The target is Sterile alpha motif domain-containing protein 13: MRGVAEVKEPCSLPMLSVDMEHKENGSVGVKNSMENGRPPDPADWAVMDVVNYFRTAGFEEQASAFQEQEIDGKSLLLMTRNDVLTGLQLKLGPALKIYEYHVKPLQTKHLKNNSS

The starting binder is a nanobody, numbered sequentially along its chain: QVQLVETGGGLVQAGGSLRLSCAASGNIGSNYNMGWYRQAPGKQRELVAAIFGRGGTDYADSVQGRFTISRDNAKNAVYLQMNSLTPEDTAVYFCNALSATLRRLPEREDYWGQGTQVTVSS

In silico complex, binder last:
């Protein structure tokens, strides 16, 4: 059973920081193990891995657009800002957040981890 | 190859209206998501309005209720009706056509016009 819905801070652990740290570490590219049910490197994500990523990030209504366009991890890492802002046919507000807080950081981190 | 040409820009007083047109040299049809972007000096290019290939529109909060995007597929044209203009709307406006299908990345069409200047005087 999870903590009370409104009690985010007193929820016994800052679960996101631990889980995010675990996931971020897995994106170093030297691990082939699954993290939270998906590969650590977004380049290896299937379409449903991408969809589930955005669902858990709070974009449940928008996540189906990635499935409809069959956006897998490799495609996600190739999307331009314009692809996100207009290509998924989403409302602009959510699209901007998806790009700035998720797509762009994932692309940036992937390039740093795999360029050297 | 599709070329996009914007027209209808110019100087207008605050409170006035302008209608921008974007003419395509090729078949744009419902296979493209069309957008109007704008860029003011020293700022990042921002999406102002989009009209999607299968229908539906969306707008930046700053223009919601004042701007209307529309398309005429028979003329291969997209329009931006801009009402209640303010000096903050001053920018170069660009038309964009992006393939409505992304599942074949990076193989998709992404075309931009040269831009048309809109200047709103106070």
């Amino acid at each position: 059973m999870r903590g009370v819905a409104e009690v985010k801070e007193p929820c016994s652990l800052p679960m996101l920081s631990v889980d995010m740290e675990h996931k971020e570490n897995g994106s170093v590219g030297v691990k082939n193990s699954m993290e939270n049910g998906r590969p650590p490197d977004p380049a290896d994500w299937a379409v449903m891995d991408v969809v589930n990523y955005f669902r858990t990030a709070g974009f449940e209504e928008q996540a189906s657009a990635f499935q409809e366009q069959e956006i897998d991890g490799k495609s996600l890492l190739l999307m331009t800002r314009n692809d996100v802002l207009t290509g998924l046919q989403l409302k602009l507000g959510p699209a901007l957040k998806i790009y700035e807080y998720h797509v762009k950081p994932l692309q940036t981190k992937h390039l740093k981890n795999n360029s050297s | 190859q599709v070329q996009l040409v914007e027209t209808g820009g110019g100087l207008v007083q605050a409170g006035g209206s302008l209608r921008l047109s974007c003419a395509a040299s090729g078949n744009i049809g419902s296979n493209y998501n069309m957008g109007w972007y704008r860029q003011a000096p020293g700022k990042q290019r921002e999406l102002v309005a989009a009209i999607f290939g299968r229908g539906g529109t969306d707008y930046a909060d700053s223009v919601q209720g004042r701007f209307t995007i529309s398309r005429d597929n028979a003329k291969n044209a997209v329009y931006l009706q801009m009402n209640s203009l303010t000096p903050e709307d001053t920018a170069v406006y660009f038309c964009n056509a992006l393939s409505a299908t992304l599942r074949r990345l990076p193989e998709r069409e992404d075309y931009w016009g040269q831009g048309t200047q809109v200047t709103v005087s106070s």

All structures and effects on binding described here are computed predictions, not laboratory measurements.

Q: The binder's Phe52, in CDR2, rests against the target's Gln89. Evaluate F52Y: is it predicted to give a better binder, a worse binder, or an equivalent one?

A: A worse binder. The model cannot place the variant on the target with confidence. Tyrosine adds only a hydroxyl, so the site may have little room for a polar group at the ring's tip.

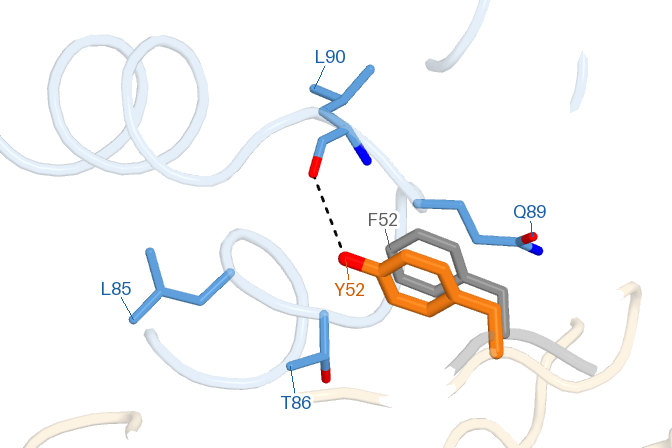
F52Y is shown with the old side chain in gray, the new one in orange, and target residues Leu85, Thr86, Gln89 and Leu90 in blue. Each close-up shows one of several predicted models, with close polar atoms joined by dashes; a bond that most other predictions lack is treated as absent in the text.

Q: Leu102, in the binder's CDR3, touches the target's Gln69, Asp83 and Gly87, and its backbone hydrogen-bonds to Gln69. True or false: relative to the parent sequence, L102Y is expected to favor binding.

A: False; it is expected to strongly disfavor binding. No reliable pose emerges, perhaps because the long, rigid tyrosine overfills a space that suits leucine.

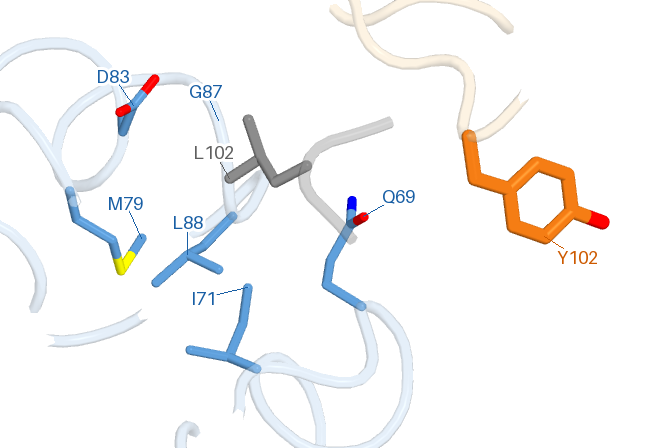
L102Y is overlaid on the parent's pose near target residues Gln69, Asp83 and Gly87.

Q: The parent sequence still has Phe52 against the target's Gln89. Is F52L predicted to be harmful or helpful?

A: Very harmful, apparently. The variant's placement is uncertain. Leucine is also hydrophobic, which suggests that the size and flat face of the phenyl ring matter here.

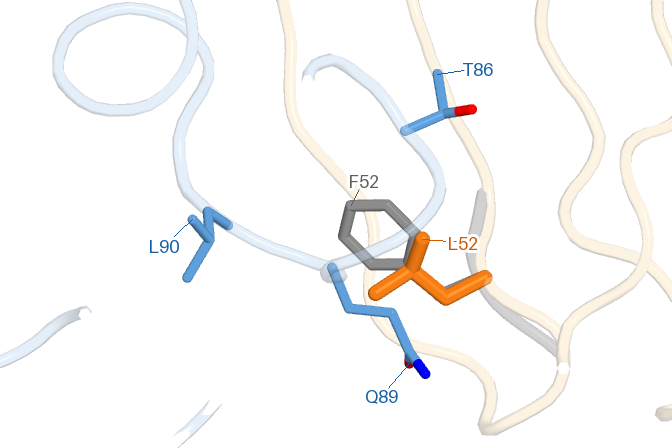
F52L is overlaid on the parent's pose beside target residues Thr86, Gln89 and Leu90.

Q: The binder's Leu98, in CDR3, leans on Asn82 in a target helix. Is the L98K variant predicted to improve on the parent sequence?

A: No, it is a large step backward, with no dependable model of the complex. Lysine may bring a charge into a snug spot where shedding water is costly.

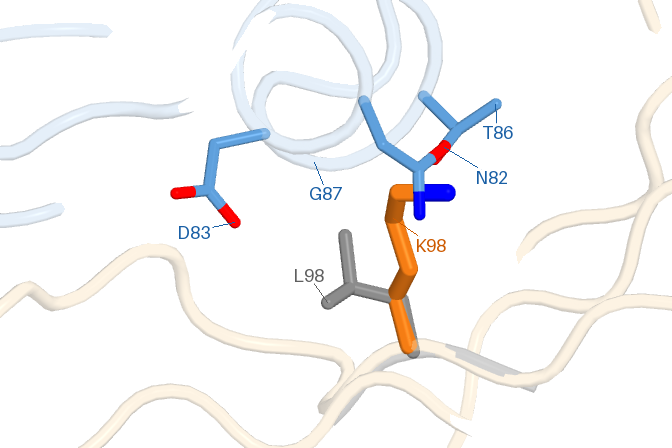
L98K is set onto the parent's pose with target residues Asn82, Asp83, Thr86 and Gly87.

Q: Thr101, in the binder's CDR3, only grazes the target's Gln69. Is T101N harmful or helpful to the modelled complex?

A: Helpful, by a large margin, and T101N joins the parent sequence. Asn101 itself still only grazes Gln69, but the binder's Arg103 gains contact with Gln69 and a hydrogen bond to the backbone of the target's Glu68. The binder's Asn33 also settles against the target's Thr86. The swapped residue's own contacts do not explain the gain; asparagine may let the loop adopt a better-fitting shape than the beta-branched threonine allows.

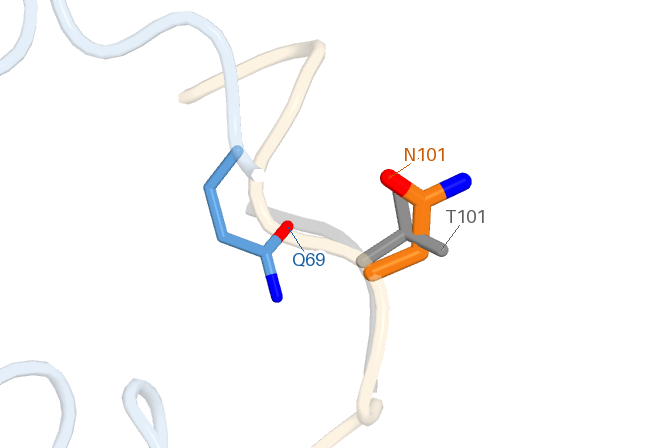
T101N is shown beside the target's Gln69.

Q: The binder's Asp58, in CDR2, lies against the target's Lys91 and Leu92 and hydrogen-bonds to the Leu92 backbone. Does D58N improve predicted binding, or is it a liability?

A: It's a liability. Asn58 keeps those contacts and adds a hydrogen bond to the backbone of the target's Leu90. However, the binder's Asn33 loses its packing against target Thr86, and the backbone of the binder's Arg54 loses its bond to target Gln89. Removing a negative charge beside Lys91 may also cost some attraction.

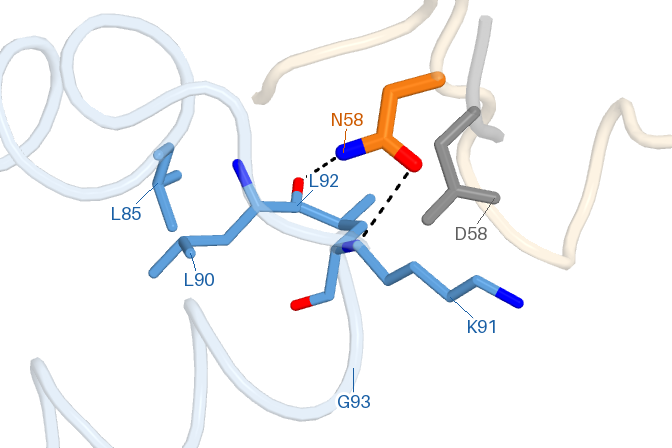
D58N is shown with target residues Leu90, Lys91 and Leu92.

Q: The binder's Leu102 still sits among the target's Gln69, Asp83 and Gly87. Evaluate L102F: does the model expect a better binder, a worse binder, or an equivalent one?

A: A much worse binder, with no trustworthy pose. Since phenylalanine fares as tyrosine does, the trouble is probably the bulky ring rather than the hydroxyl.

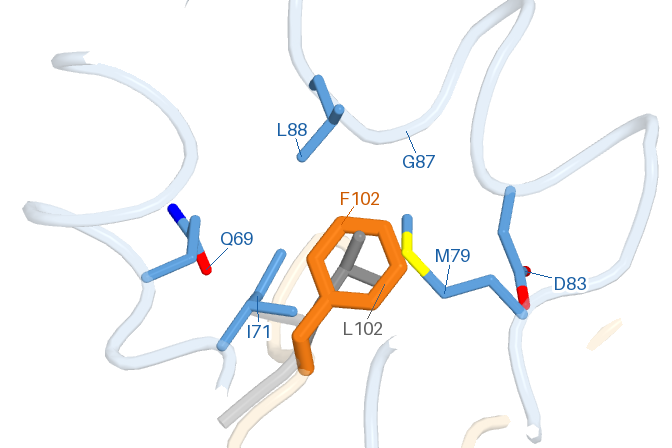
L102F is shown among target residues Gln69, Met79, Asp83 and Gly87.

Q: Asn96, in the binder's CDR3, hydrogen-bonds to the target's Asn82. True or false: N96Y is predicted to favor binding over the parent sequence.

A: False; it is predicted to disfavor binding. Tyr96 presses against the target's Asn82 and Thr86 but gives up the hydrogen bond. Thr86 gains contact with the binder's Tyr37 and Leu98 while losing Leu47 and Phe52, and the bond from the binder's Arg54 backbone to target Gln89 disappears. The large ring seems to both remove a polar match and disturb its neighbors.

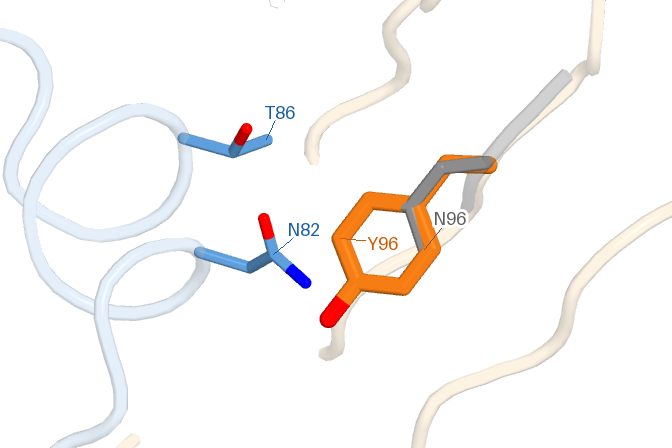
N96Y is shown with target residues Asn82 and Thr86.

Q: This round returns to the binder's Leu98, which rests on the target's Asn82. Is L98S harmful or helpful in the prediction?

A: Very harmful, apparently. The model finds no convincing arrangement for the pair. Small, polar serine probably leaves empty the space that leucine fills.

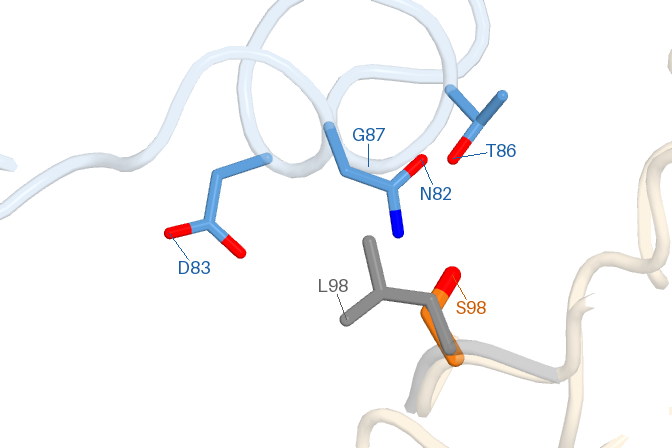
L98S is overlaid on the parent's pose near target residues Asn82, Asp83, Thr86 and Gly87.

Q: Isoleucine matches the size and hydrophobicity of that same Leu98 beside the target's Asn82. Is the L98I variant predicted to be an improvement?

A: No, a large step backward. Ile98 actually touches more of the target, reaching Asp83, Thr86 and Gly87 as well as Asn82. The binder also gains hydrogen bonds from Asn33 to the Gly87 backbone and from Tyr37 to Thr86, and its Leu102 meets target Leu88. Yet Tyr37 stops packing against Asn82, and the binder's Leu47 and Phe52 come away from Thr86. Branching nearer the backbone may shift how the helix is seated, so more contacts need not mean a better fit.

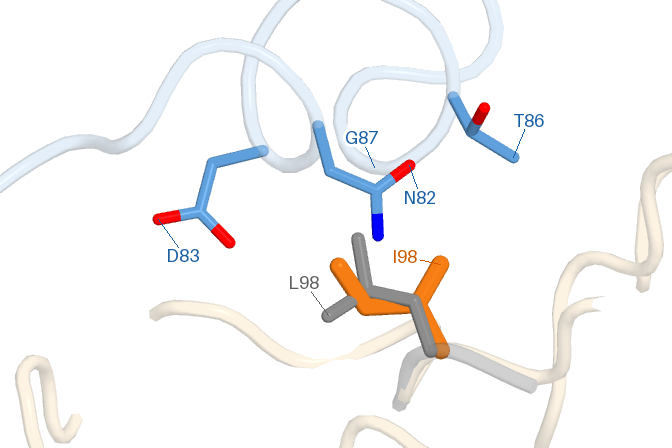
L98I is shown with target residues Asn82, Asp83, Thr86 and Gly87.

Q: The binder's Arg103, in CDR3, lies along the target's Gln69 and Glu70, forms a salt bridge with Glu70 and hydrogen-bonds to the Glu68 backbone. Is R103N harmful or helpful to the computed complex?

A: Harmful, and greatly so. The variant cannot be positioned reliably. Short, neutral asparagine cannot form the salt bridge and probably lacks the reach for this acidic patch.

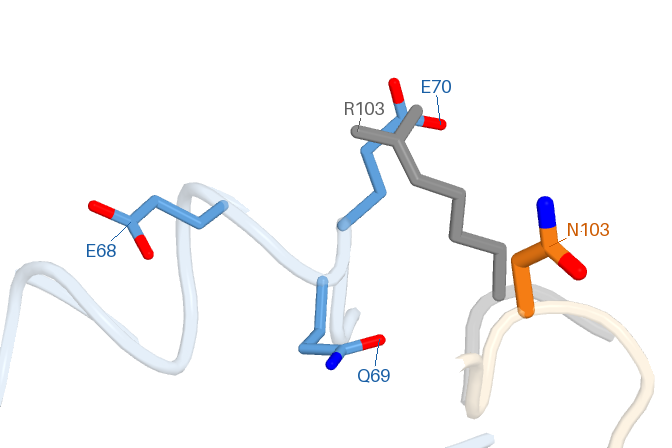
R103N is shown with target residues Glu68, Gln69 and Glu70.

Q: Gly53, in the binder's CDR2, makes only glancing contact with the target's Gln89. Does G53Q improve predicted binding, or is it a liability?

A: It improves predicted binding, so the parent sequence now carries G53Q along with T101N. Gln53 hydrogen-bonds to Gln89, using an amide side chain that glycine lacks. That bond plausibly outweighs the packing lost between binder Phe52 and target Thr86, and between binder Pro106 and target Leu78.

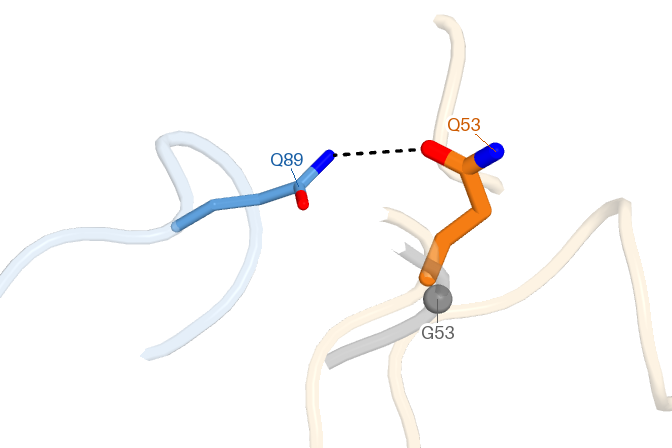
G53Q is shown beside the target's Gln89.

Q: In this parent sequence, Phe52 nestles against the target's Gln89 and Leu90. Evaluate F52P: is the predicted binder better, worse, or equivalent?

A: Much worse, and its pose is unresolved. Proline removes the aromatic ring and may distort the CDR2 backbone. Together with the tyrosine and leucine rounds, this suggests a site closely fitted to phenylalanine.

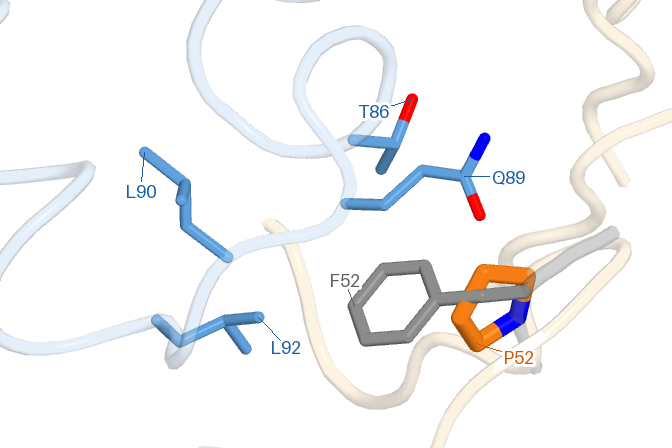
F52P is set onto the parent's pose near target residues Thr86, Gln89, Leu90 and Leu92.

Q: The binder's Asn33, in CDR1, touches the target's Thr86 and Gln89 and hydrogen-bonds to the Thr86 backbone. True or false: N33L is expected to favor binding.

A: False; it is expected to disfavor binding heavily. No clear binding mode is found. Leucine is close to asparagine in size, but its side chain cannot hydrogen-bond, so the amide is probably what counts.

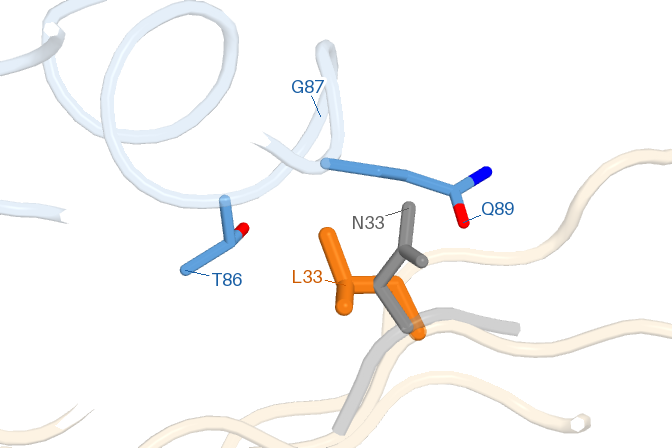
N33L is overlaid on the parent's pose with target residues Thr86, Gly87 and Gln89.

Q: Leu105, in the binder's CDR3, tucks against the target's Ser75 and Met79. Would the L105N variant be predicted to improve on the parent sequence?

A: No, it is a long step backward, and the model is unsure where the variant sits. A polar amide is likely a poor substitute for leucine against the greasy side chain of Met79.

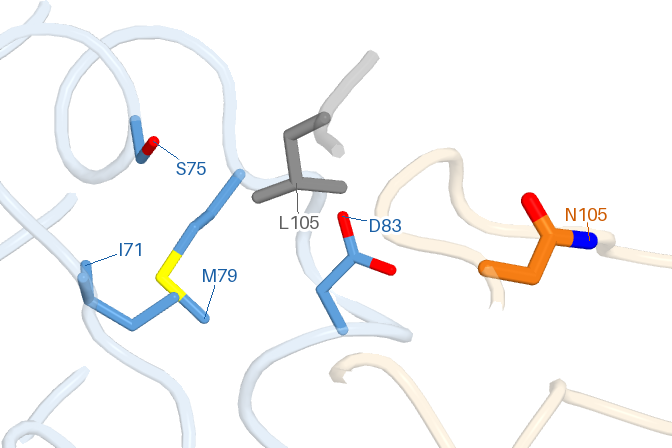
L105N is set onto the parent's pose among target residues Ile71, Ser75, Met79 and Asp83.

Q: The binder's Arg103 still engages the target's Glu68 and Gln69 and pairs with the charge of Glu70. Is R103E predicted to be harmful or helpful?

A: Very harmful, apparently. No credible pose results. Glutamate probably turns attraction into repulsion, and because neutral asparagine also does badly, losing arginine's charge and reach may be damaging enough.

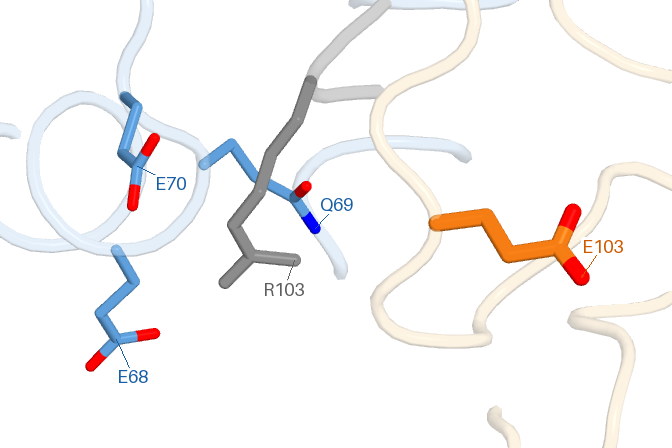
R103E is overlaid on the parent's pose beside target residues Glu68, Gln69 and Glu70.

The best design carries T101N and G53Q, has a confidently modelled interface, and is predicted to bind far better than the start: QVQLVETGGGLVQAGGSLRLSCAASGNIGSNYNMGWYRQAPGKQRELVAAIFQRGGTDYADSVQGRFTISRDNAKNAVYLQMNSLTPEDTAVYFCNALSANLRRLPEREDYWGQGTQVTVSS

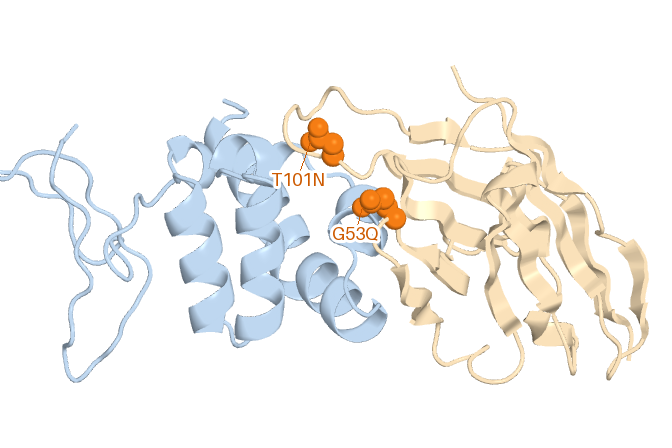
The final complex shows the target in pale blue and the binder in pale orange, with the T101N and G53Q side chains as orange spheres.

For this target, the predictions favor a binder that meets the helix around Asn82 with both polar groups and closely fitted leucines. The binder's Tyr37, Asn96 and Asp110 hydrogen-bond to Asn82, while its Arg108 pairs with the target's Asp83. Leucine is preferred to every alternative tried at binder positions 98, 102 and 105, and framework Leu47 covers the target's Leu85, Thr86 and Leu92. The roles of Tyr37, Leu47, Arg108 and Asp110 rest on modelled contacts alone, since no swap tests them.

Along the target's stretch from Thr86 to Leu92, the predictions favor asparagine at binder position 33, phenylalanine at 52, a hydrogen-bonding glutamine at 53 and a negatively charged aspartate at 58. At the target's Glu68 to Glu70 patch, they favor a long, positive arginine at binder position 103, with asparagine at 101 apparently helping indirectly. They argue against aromatic rings at 96 or 102, polar side chains at 98 or 105, and removing the positive charge at 103. Even swaps as modest as F52Y, D58N and L98I are disfavored, and the predicted gains come from positions that start out hardly touching the target.